Student: An arginine juts from a helix of this target, the DUF77 domain protein from Campylobacterales, and faces both acidic and basic side chains on an 83-residue minibinder.

The target sequence is: MSVIMELCVFSISGSLSKSKEVKAILQAFDKRGIKYELNPMGTCVECKNMKKATKILRLASKSIDAQRFYIVAKFDCYKGRKKSMQDKVKSVKDDLSNISEGS

The starting binder is: NDNDDEEIDRLMFLEFNETPEAGRAAAARLRARLRRLISEGIVRIRSGPGGSPDSYRITVSARLSTNRQRDEVLEAVAAAKDA

Predicted starting complex, target first:
Amino acid sequence: MSVIMELCVFSISGSLSKSKEVKAILQAFDKRGIKYELNPMGTCVECKNMKKATKILRLASKSIDAQRFYIVAKFDCYKGRKKSMQDKVKSVKDDLSNISEGS
Amino acid sequence: NDNDDEEIDRLMFLEFNETPEAGRAAAARLRARLRRLISEGIVRIRSGPGGSPDSYRITVSARLSTNRQRDEVLEAVAAAKDA
Repeated sequence: MSVIMELCVFSISGSLSKSKEVKAILQAFDKRGIKYELNPMGTCVECKNMKKATKILRLASKSIDAQRFYIVAKFDCYKGRKKSMQDKVKSVKDDLSNISEGS
Repeated sequence: NDNDDEEIDRLMFLEFNETPEAGRAAAARLRARLRRLISEGIVRIRSGPGGSPDSYRITVSARLSTNRQRDEVLEAVAAAKDA
């Protein structure tokens, strides 16, 4: 089974200066060998289970050292459905396109 | 280096897309595990039909002011989905 987590981070300052916060998160992911994909909607991480996904989300939250931040995470789980993996990827991509216009 | 009482300020919006049966069960488990935080106004959970007949959406909105609150929410999310 696998979980796809889409992670997106926003500053409350009202500027489009999210790139610094995202860079800090991605540096923490790189340090720990976490594989991710960047897209206009945020950062996509595939995990083996939900426990791992929440640990990665916890790491992302810790990597933002100051100020109030919005953290948006969307989860899609493949529970015992290996043959529907392609459909799940397509569904995640459709959902991802709906989140990023807030940037 | 997490101190449970360390002050943070994180607004989390967590969204889950499920089948209706799995979604209803997960939403019930989330509400049960997070009942205290919901009653304190720290967490809000919404759940219901998604954008298609086979879809059920759960959202967890939280304003987390301590590492303990963050960990409680994330542990509940992990338990509700993987249990």

How do the two fit together?

Tutor: That arginine is the target's R58. It forms salt bridges with binder D2 and D71 and lies near binder R70. The binder's second helix rests against the target helix carrying R58, while its first strand pairs with the target strand from F69 to F75. All structures and outcomes here are a model's predictions, with no laboratory measurement behind them. Each mutant is compared with the reference, the best binder so far.

Student: What do R63S and R70S do to the starting binder?

Tutor: Predicted affinity decreases sharply. Binder R63, on the third strand, sits near target R68, and R70, on the second helix, leans on target R58. Serines should relieve the repulsion between like charges, yet the mutant has no reliable placement, so the contacts leave the loss unexplained.

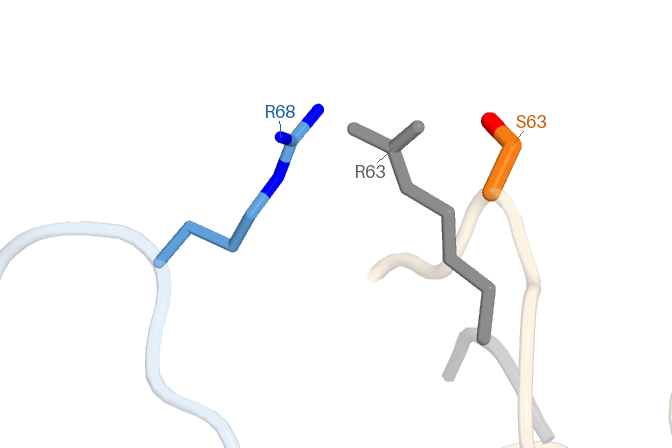
R63S is overlaid on the reference pose near target R68, with the old side chain gray, the new one orange and the target residue blue. These views use one predicted model apiece and draw its polar contacts as dashes; some don't hold up in repeat predictions, and the text doesn't count them.

Student: What about D2W with D9Q?

Tutor: This mutant is predicted to bind worse. Loop residue D2 loses its salt bridges to target R58 and K62. On the first strand, Q9 only grazes the target, where D9 has a salt bridge to R68 and a backbone bond to F69. Binder R10 also loses its hydrogen bonds. Removing acids from a basic surface may contribute.

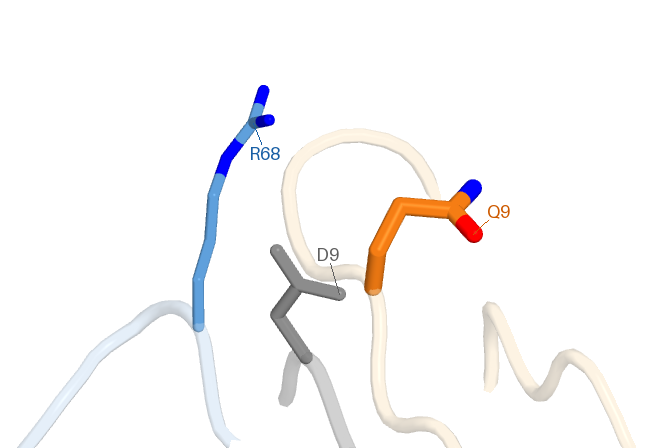
D9Q is shown beside target R68.

Student: And N17D with D71E?

Tutor: The predicted effect is strongly negative. In the reference, first-strand N17 brushes target F75 and D76, and D71 pairs with target R58. Glutamate keeps that charge on a longer arm, but the mutant's position is too uncertain to show which substitution matters.

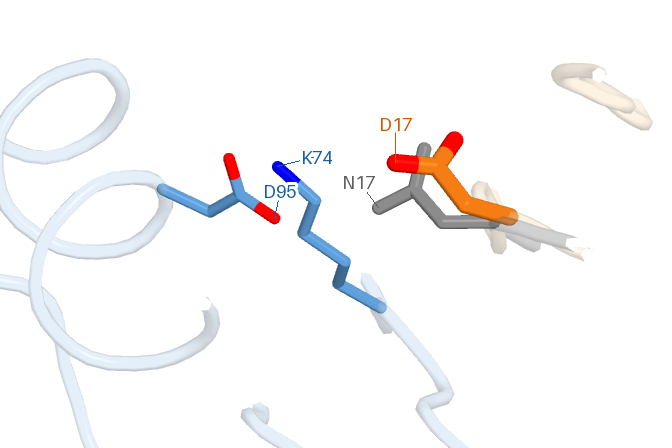
N17D is overlaid on the reference pose near target K74 and D95.

Student: How do F13K and D71T fare?

Tutor: They are predicted to be very harmful, and no dependable complex emerges. Binder F13 normally covers target V72 while its backbone bonds to I71 and A73. Lysine brings charge to that nonpolar contact, and threonine removes the charge facing target R58. Either could be responsible.

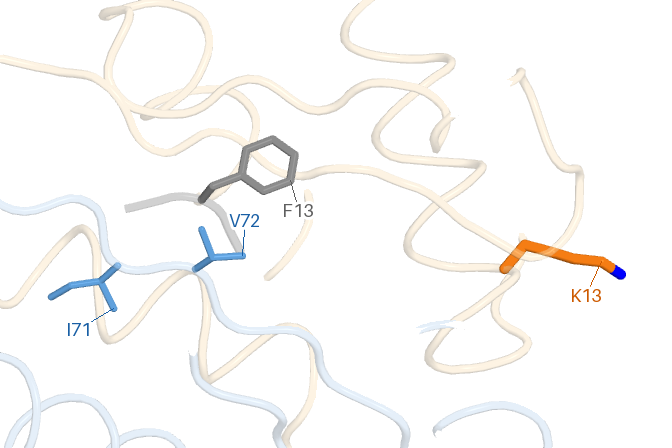
F13K is overlaid on the reference pose beside target I71 and V72.

Student: What happens with R10N and L14F?

Tutor: The mutant is predicted to bind far more weakly. Binder R10 hydrogen-bonds to the target backbone at S61, I64 and Q67, whereas N10 simply rests on F69. F14 keeps leucine's contact with target F75 and adds L57 and A73, but binder F16 leaves target M50. The larger ring may disturb nearby packing, though the two substitutions cannot be separated.

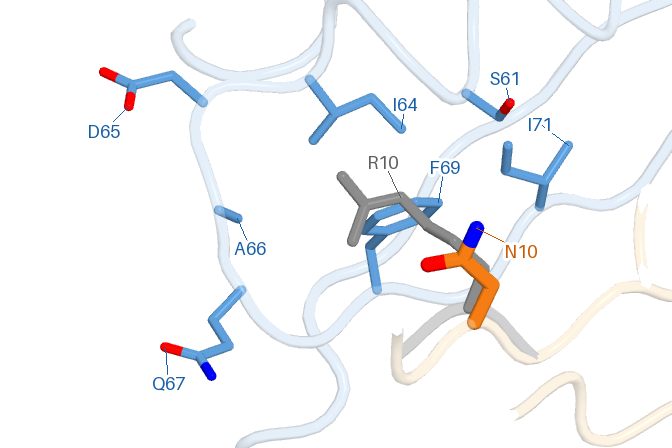
R10N is shown among target residues including S61, I64, Q67 and F69.

Student: What does D71A do alone?

Tutor: Predicted affinity falls steeply. Alanine cannot form the salt bridge to target R58, and the binder has no clear docking position. Since nothing else changes, this suggests that the aspartate helps hold the second helix in place.

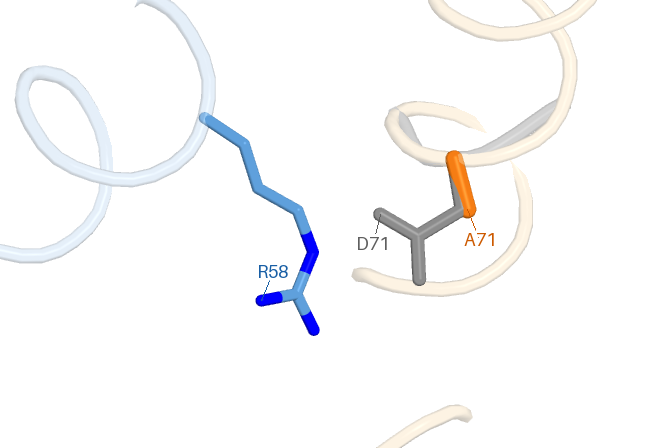
D71A is overlaid on the reference pose next to target R58.

Student: And R10L combined with D71F?

Tutor: That pair is predicted to be harmful. L10 trades hydrogen bonds for contact with target I71, and F71 lies against target R58 without balancing its charge. The binder shifts, its E7 engaging target R68 and F69 while its D2 loses both salt bridges. The starting design remains the reference.

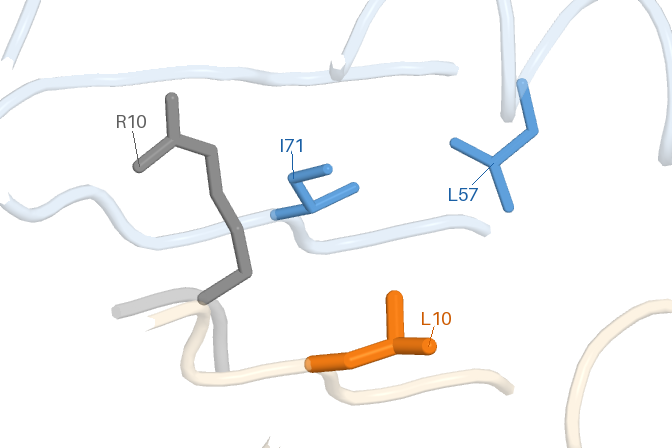
R10L is shown near target L57 and I71, with the old binder overlaid on the new pose.

Student: What about L11V?

Tutor: Predicted affinity increases, and this mutant becomes the reference. V11 keeps the backbone bonds to target F69 and I71 and the contact with Y70, and also touches R68. Valine's branched side chain favors strand geometry, so it may steady the pairing.

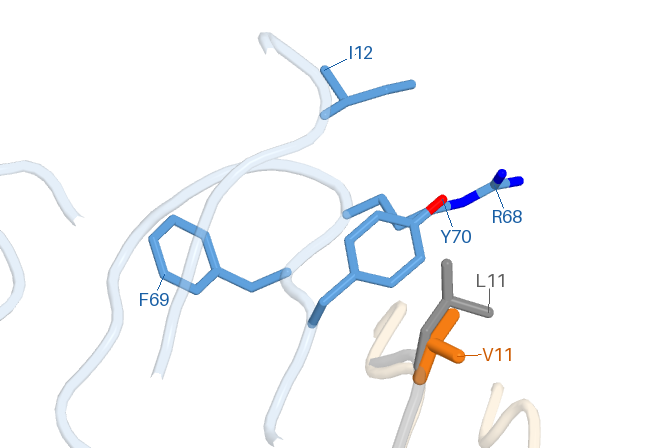
L11V is shown with target I12, R68, F69 and Y70.

Student: With V11 in place, what does R70Q do?

Tutor: It is predicted to be harmless but no help, so it is not kept. Glutamine gives up the contact with target R58 and hydrogen-bonds to S61, while binder V77 loses touch with target M50. Reduced repulsion and lost packing may roughly cancel.

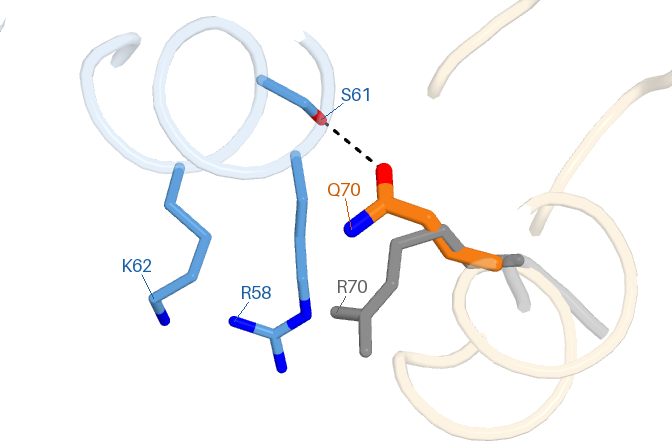
R70Q is shown near target R58, S61 and K62.

Student: How about E15F with D71E?

Tutor: The mutant is predicted to bind much worse, with no trustworthy arrangement. Binder E15 bonds through its backbone to target A73 and F75 and lies against K74, whose charge phenylalanine cannot complement. Both mutants containing D71E fare badly, which casts suspicion on it without isolating it.

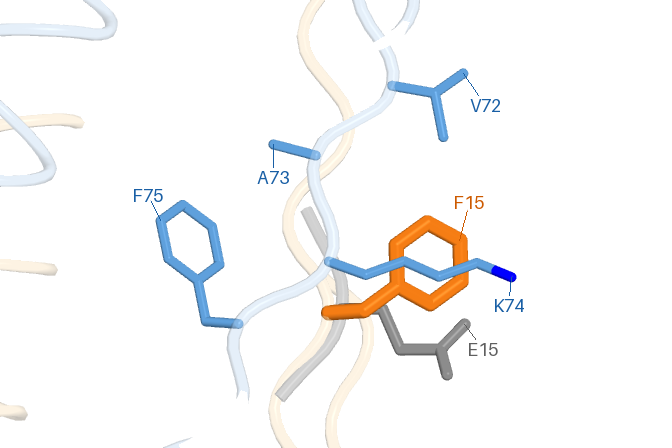
E15F is overlaid on the reference pose beside target V72, A73, K74 and F75.

Student: And E15D with N17W?

Tutor: A large decrease in affinity is predicted. In the reference, both positions make backbone bonds to target F75. Aspartate shortens the reach toward target K74 and suits strands less well, while tryptophan adds bulk. These are only possible causes, because the mutant cannot be placed reliably.

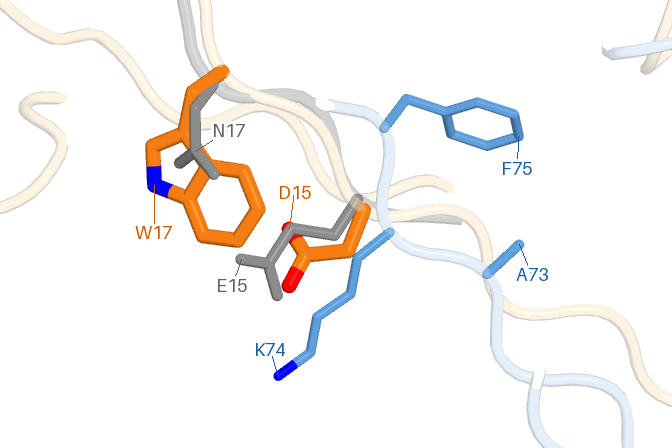
E15D and N17W are overlaid on the reference pose near target A73, K74 and F75.

Student: What comes of D9I and R10N?

Tutor: Their predicted effect is negative. I9 maintains strand pairing and adds a backbone bond to target Q67, but forfeits the salt bridge to R68. N10 retains only the contact with target F69, and binder D2 loses its salt bridges. Poorer charge pairing is a plausible reason.

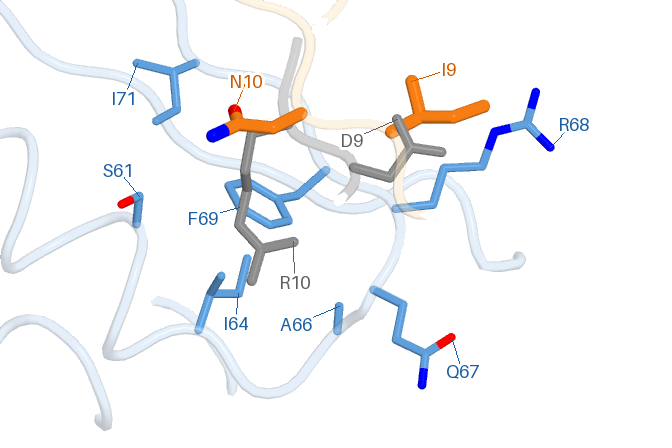
R10N and D9I are shown with target residues including S61, I64, Q67, R68 and F69.

Student: What about E18M and K81V?

Tutor: Together they are predicted to be helpful, and both join the reference. E18, at the end of the first strand, has no lasting target contact, whereas M18 reaches C77. On the second helix, V81 keeps lysine's contact with target M50 and adds C77. Binder F16 and T19 gain contacts with target C77 and Y78, respectively. Nonpolar side chains probably suit this sulfur-containing patch, though neither substitution earns the credit alone.

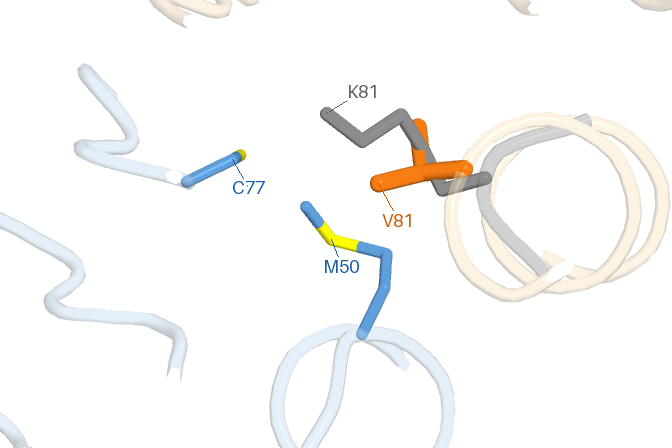
K81V is shown beside target M50 and C77.

Student: What does L14D do?

Tutor: It is predicted to be severely harmful. Leucine nestles against target L57 and F75, and aspartate loses both side-chain contacts. The strand slips out of register, so binder R10, M12 and D14 now make backbone bonds along target I71 to F75. The cost of burying a charge likely drives the shift.

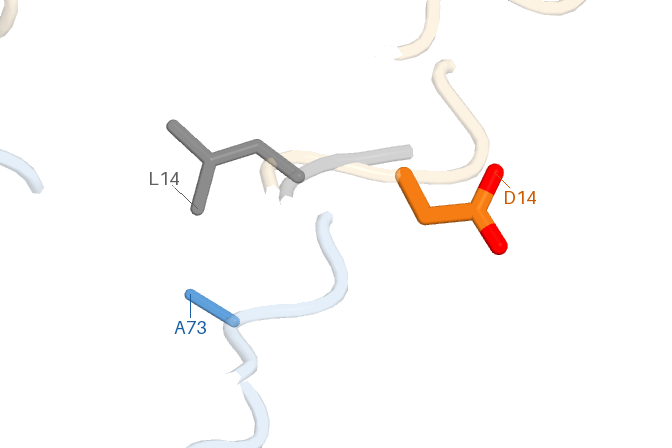
L14D is shown near target A73, with the old binder overlaid on the new pose.

Student: And R10A with R70L?

Tutor: This mutant is predicted to bind more tightly and becomes the reference. A10 gives up arginine's hydrogen bonds but still touches target F69, so those bonds are dispensable here. L70 lies against target R58 without repelling it. Binder I8, D9 and N67 gain interactions with target F69, Q67 and R58, respectively. Shedding positive charge while keeping the packing may explain the gain, but each substitution's share is unknown.

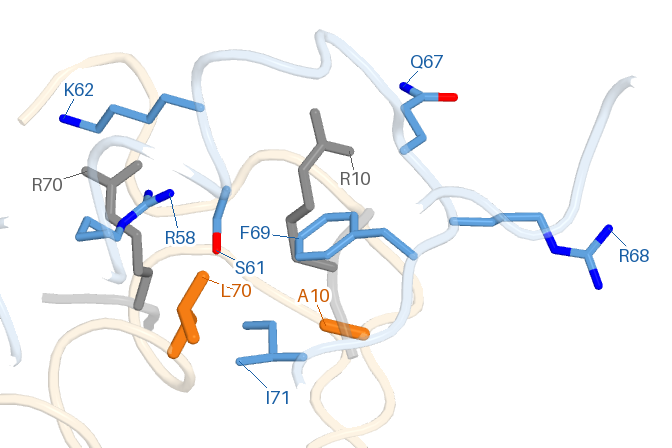
R10A and R70L are shown with target residues including R58, S61, Q67 and F69.

Student: How do M12R and F16M compare?

Tutor: Predicted affinity decreases. R12 still meets target I71, and M16 still meets target M50, F75 and C77, although binder V77 loses target T54. The contacts explain little, but a charge beside isoleucine or the loss of an aromatic ring could fit less well.

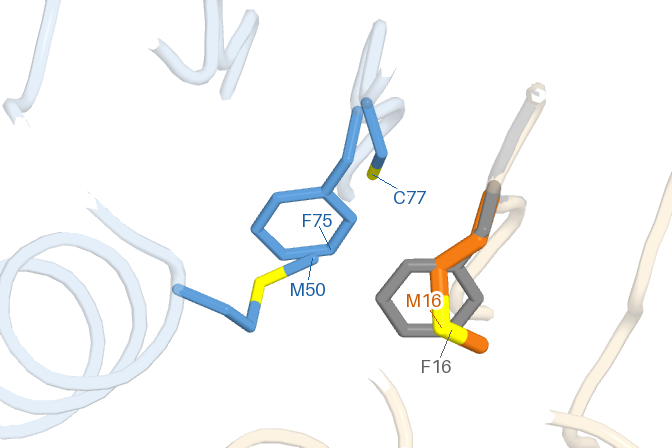
F16M is shown with target M50, F75 and C77.

Student: What about V11F with N17D?

Tutor: Predicted affinity is essentially unchanged, and the reference stands. F11 keeps its backbone bonds and its contact with target Y70, and also reaches target I12. D17, like asparagine, pairs with target F75 and C77 and touches Y78. Both seem tolerated because the strand pairing survives.

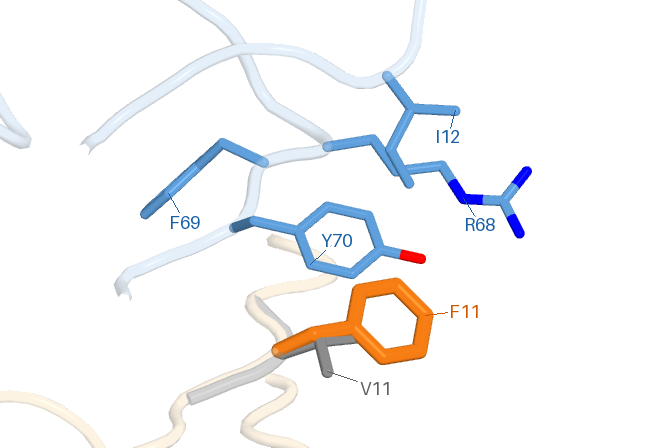
V11F is shown beside target I12, R68, F69 and Y70.

Student: Which design is best overall?

Tutor: The one carrying R10A, L11V, E18M, R70L and K81V, which is predicted to bind far better than the start. Its sequence is: NDNDDEEIDAVMFLEFNMTPEAGRAAAARLRARLRRLISEGIVRIRSGPGGSPDSYRITVSARLSTNRQLDEVLEAVAAAVDA

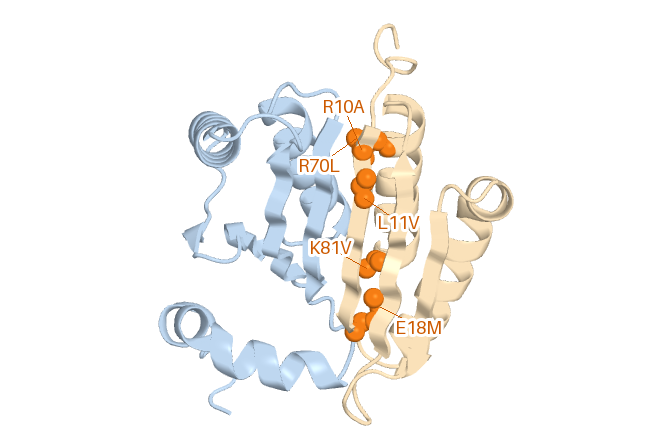
The whole final complex shows the target in pale blue and the binder in pale orange, with side chains that differ from the start as orange spheres.

Student: So what does this target want from a binder?

Tutor: The predictions favor a strand whose positions 9, 11, 13, 15 and 17 pair with the target backbone from Q67 to C77, with valine preferred to leucine at 11. They favor nonpolar side chains at binder 12, 14, 16, 18 and 81, covering target I71, F75, C77 and M50. Acids suit the basic residues, with binder D71 facing target R58 and, less certainly, D9 facing R68 and E15 facing K74. Alanine at 10 together with leucine at 70 is preferred to the two arginines.

The clearest things to avoid are an acid at binder 14 and the loss of aspartate at 71. Paired substitutions also caution against positive charges at 12 and 13, and against replacing D9 or E15.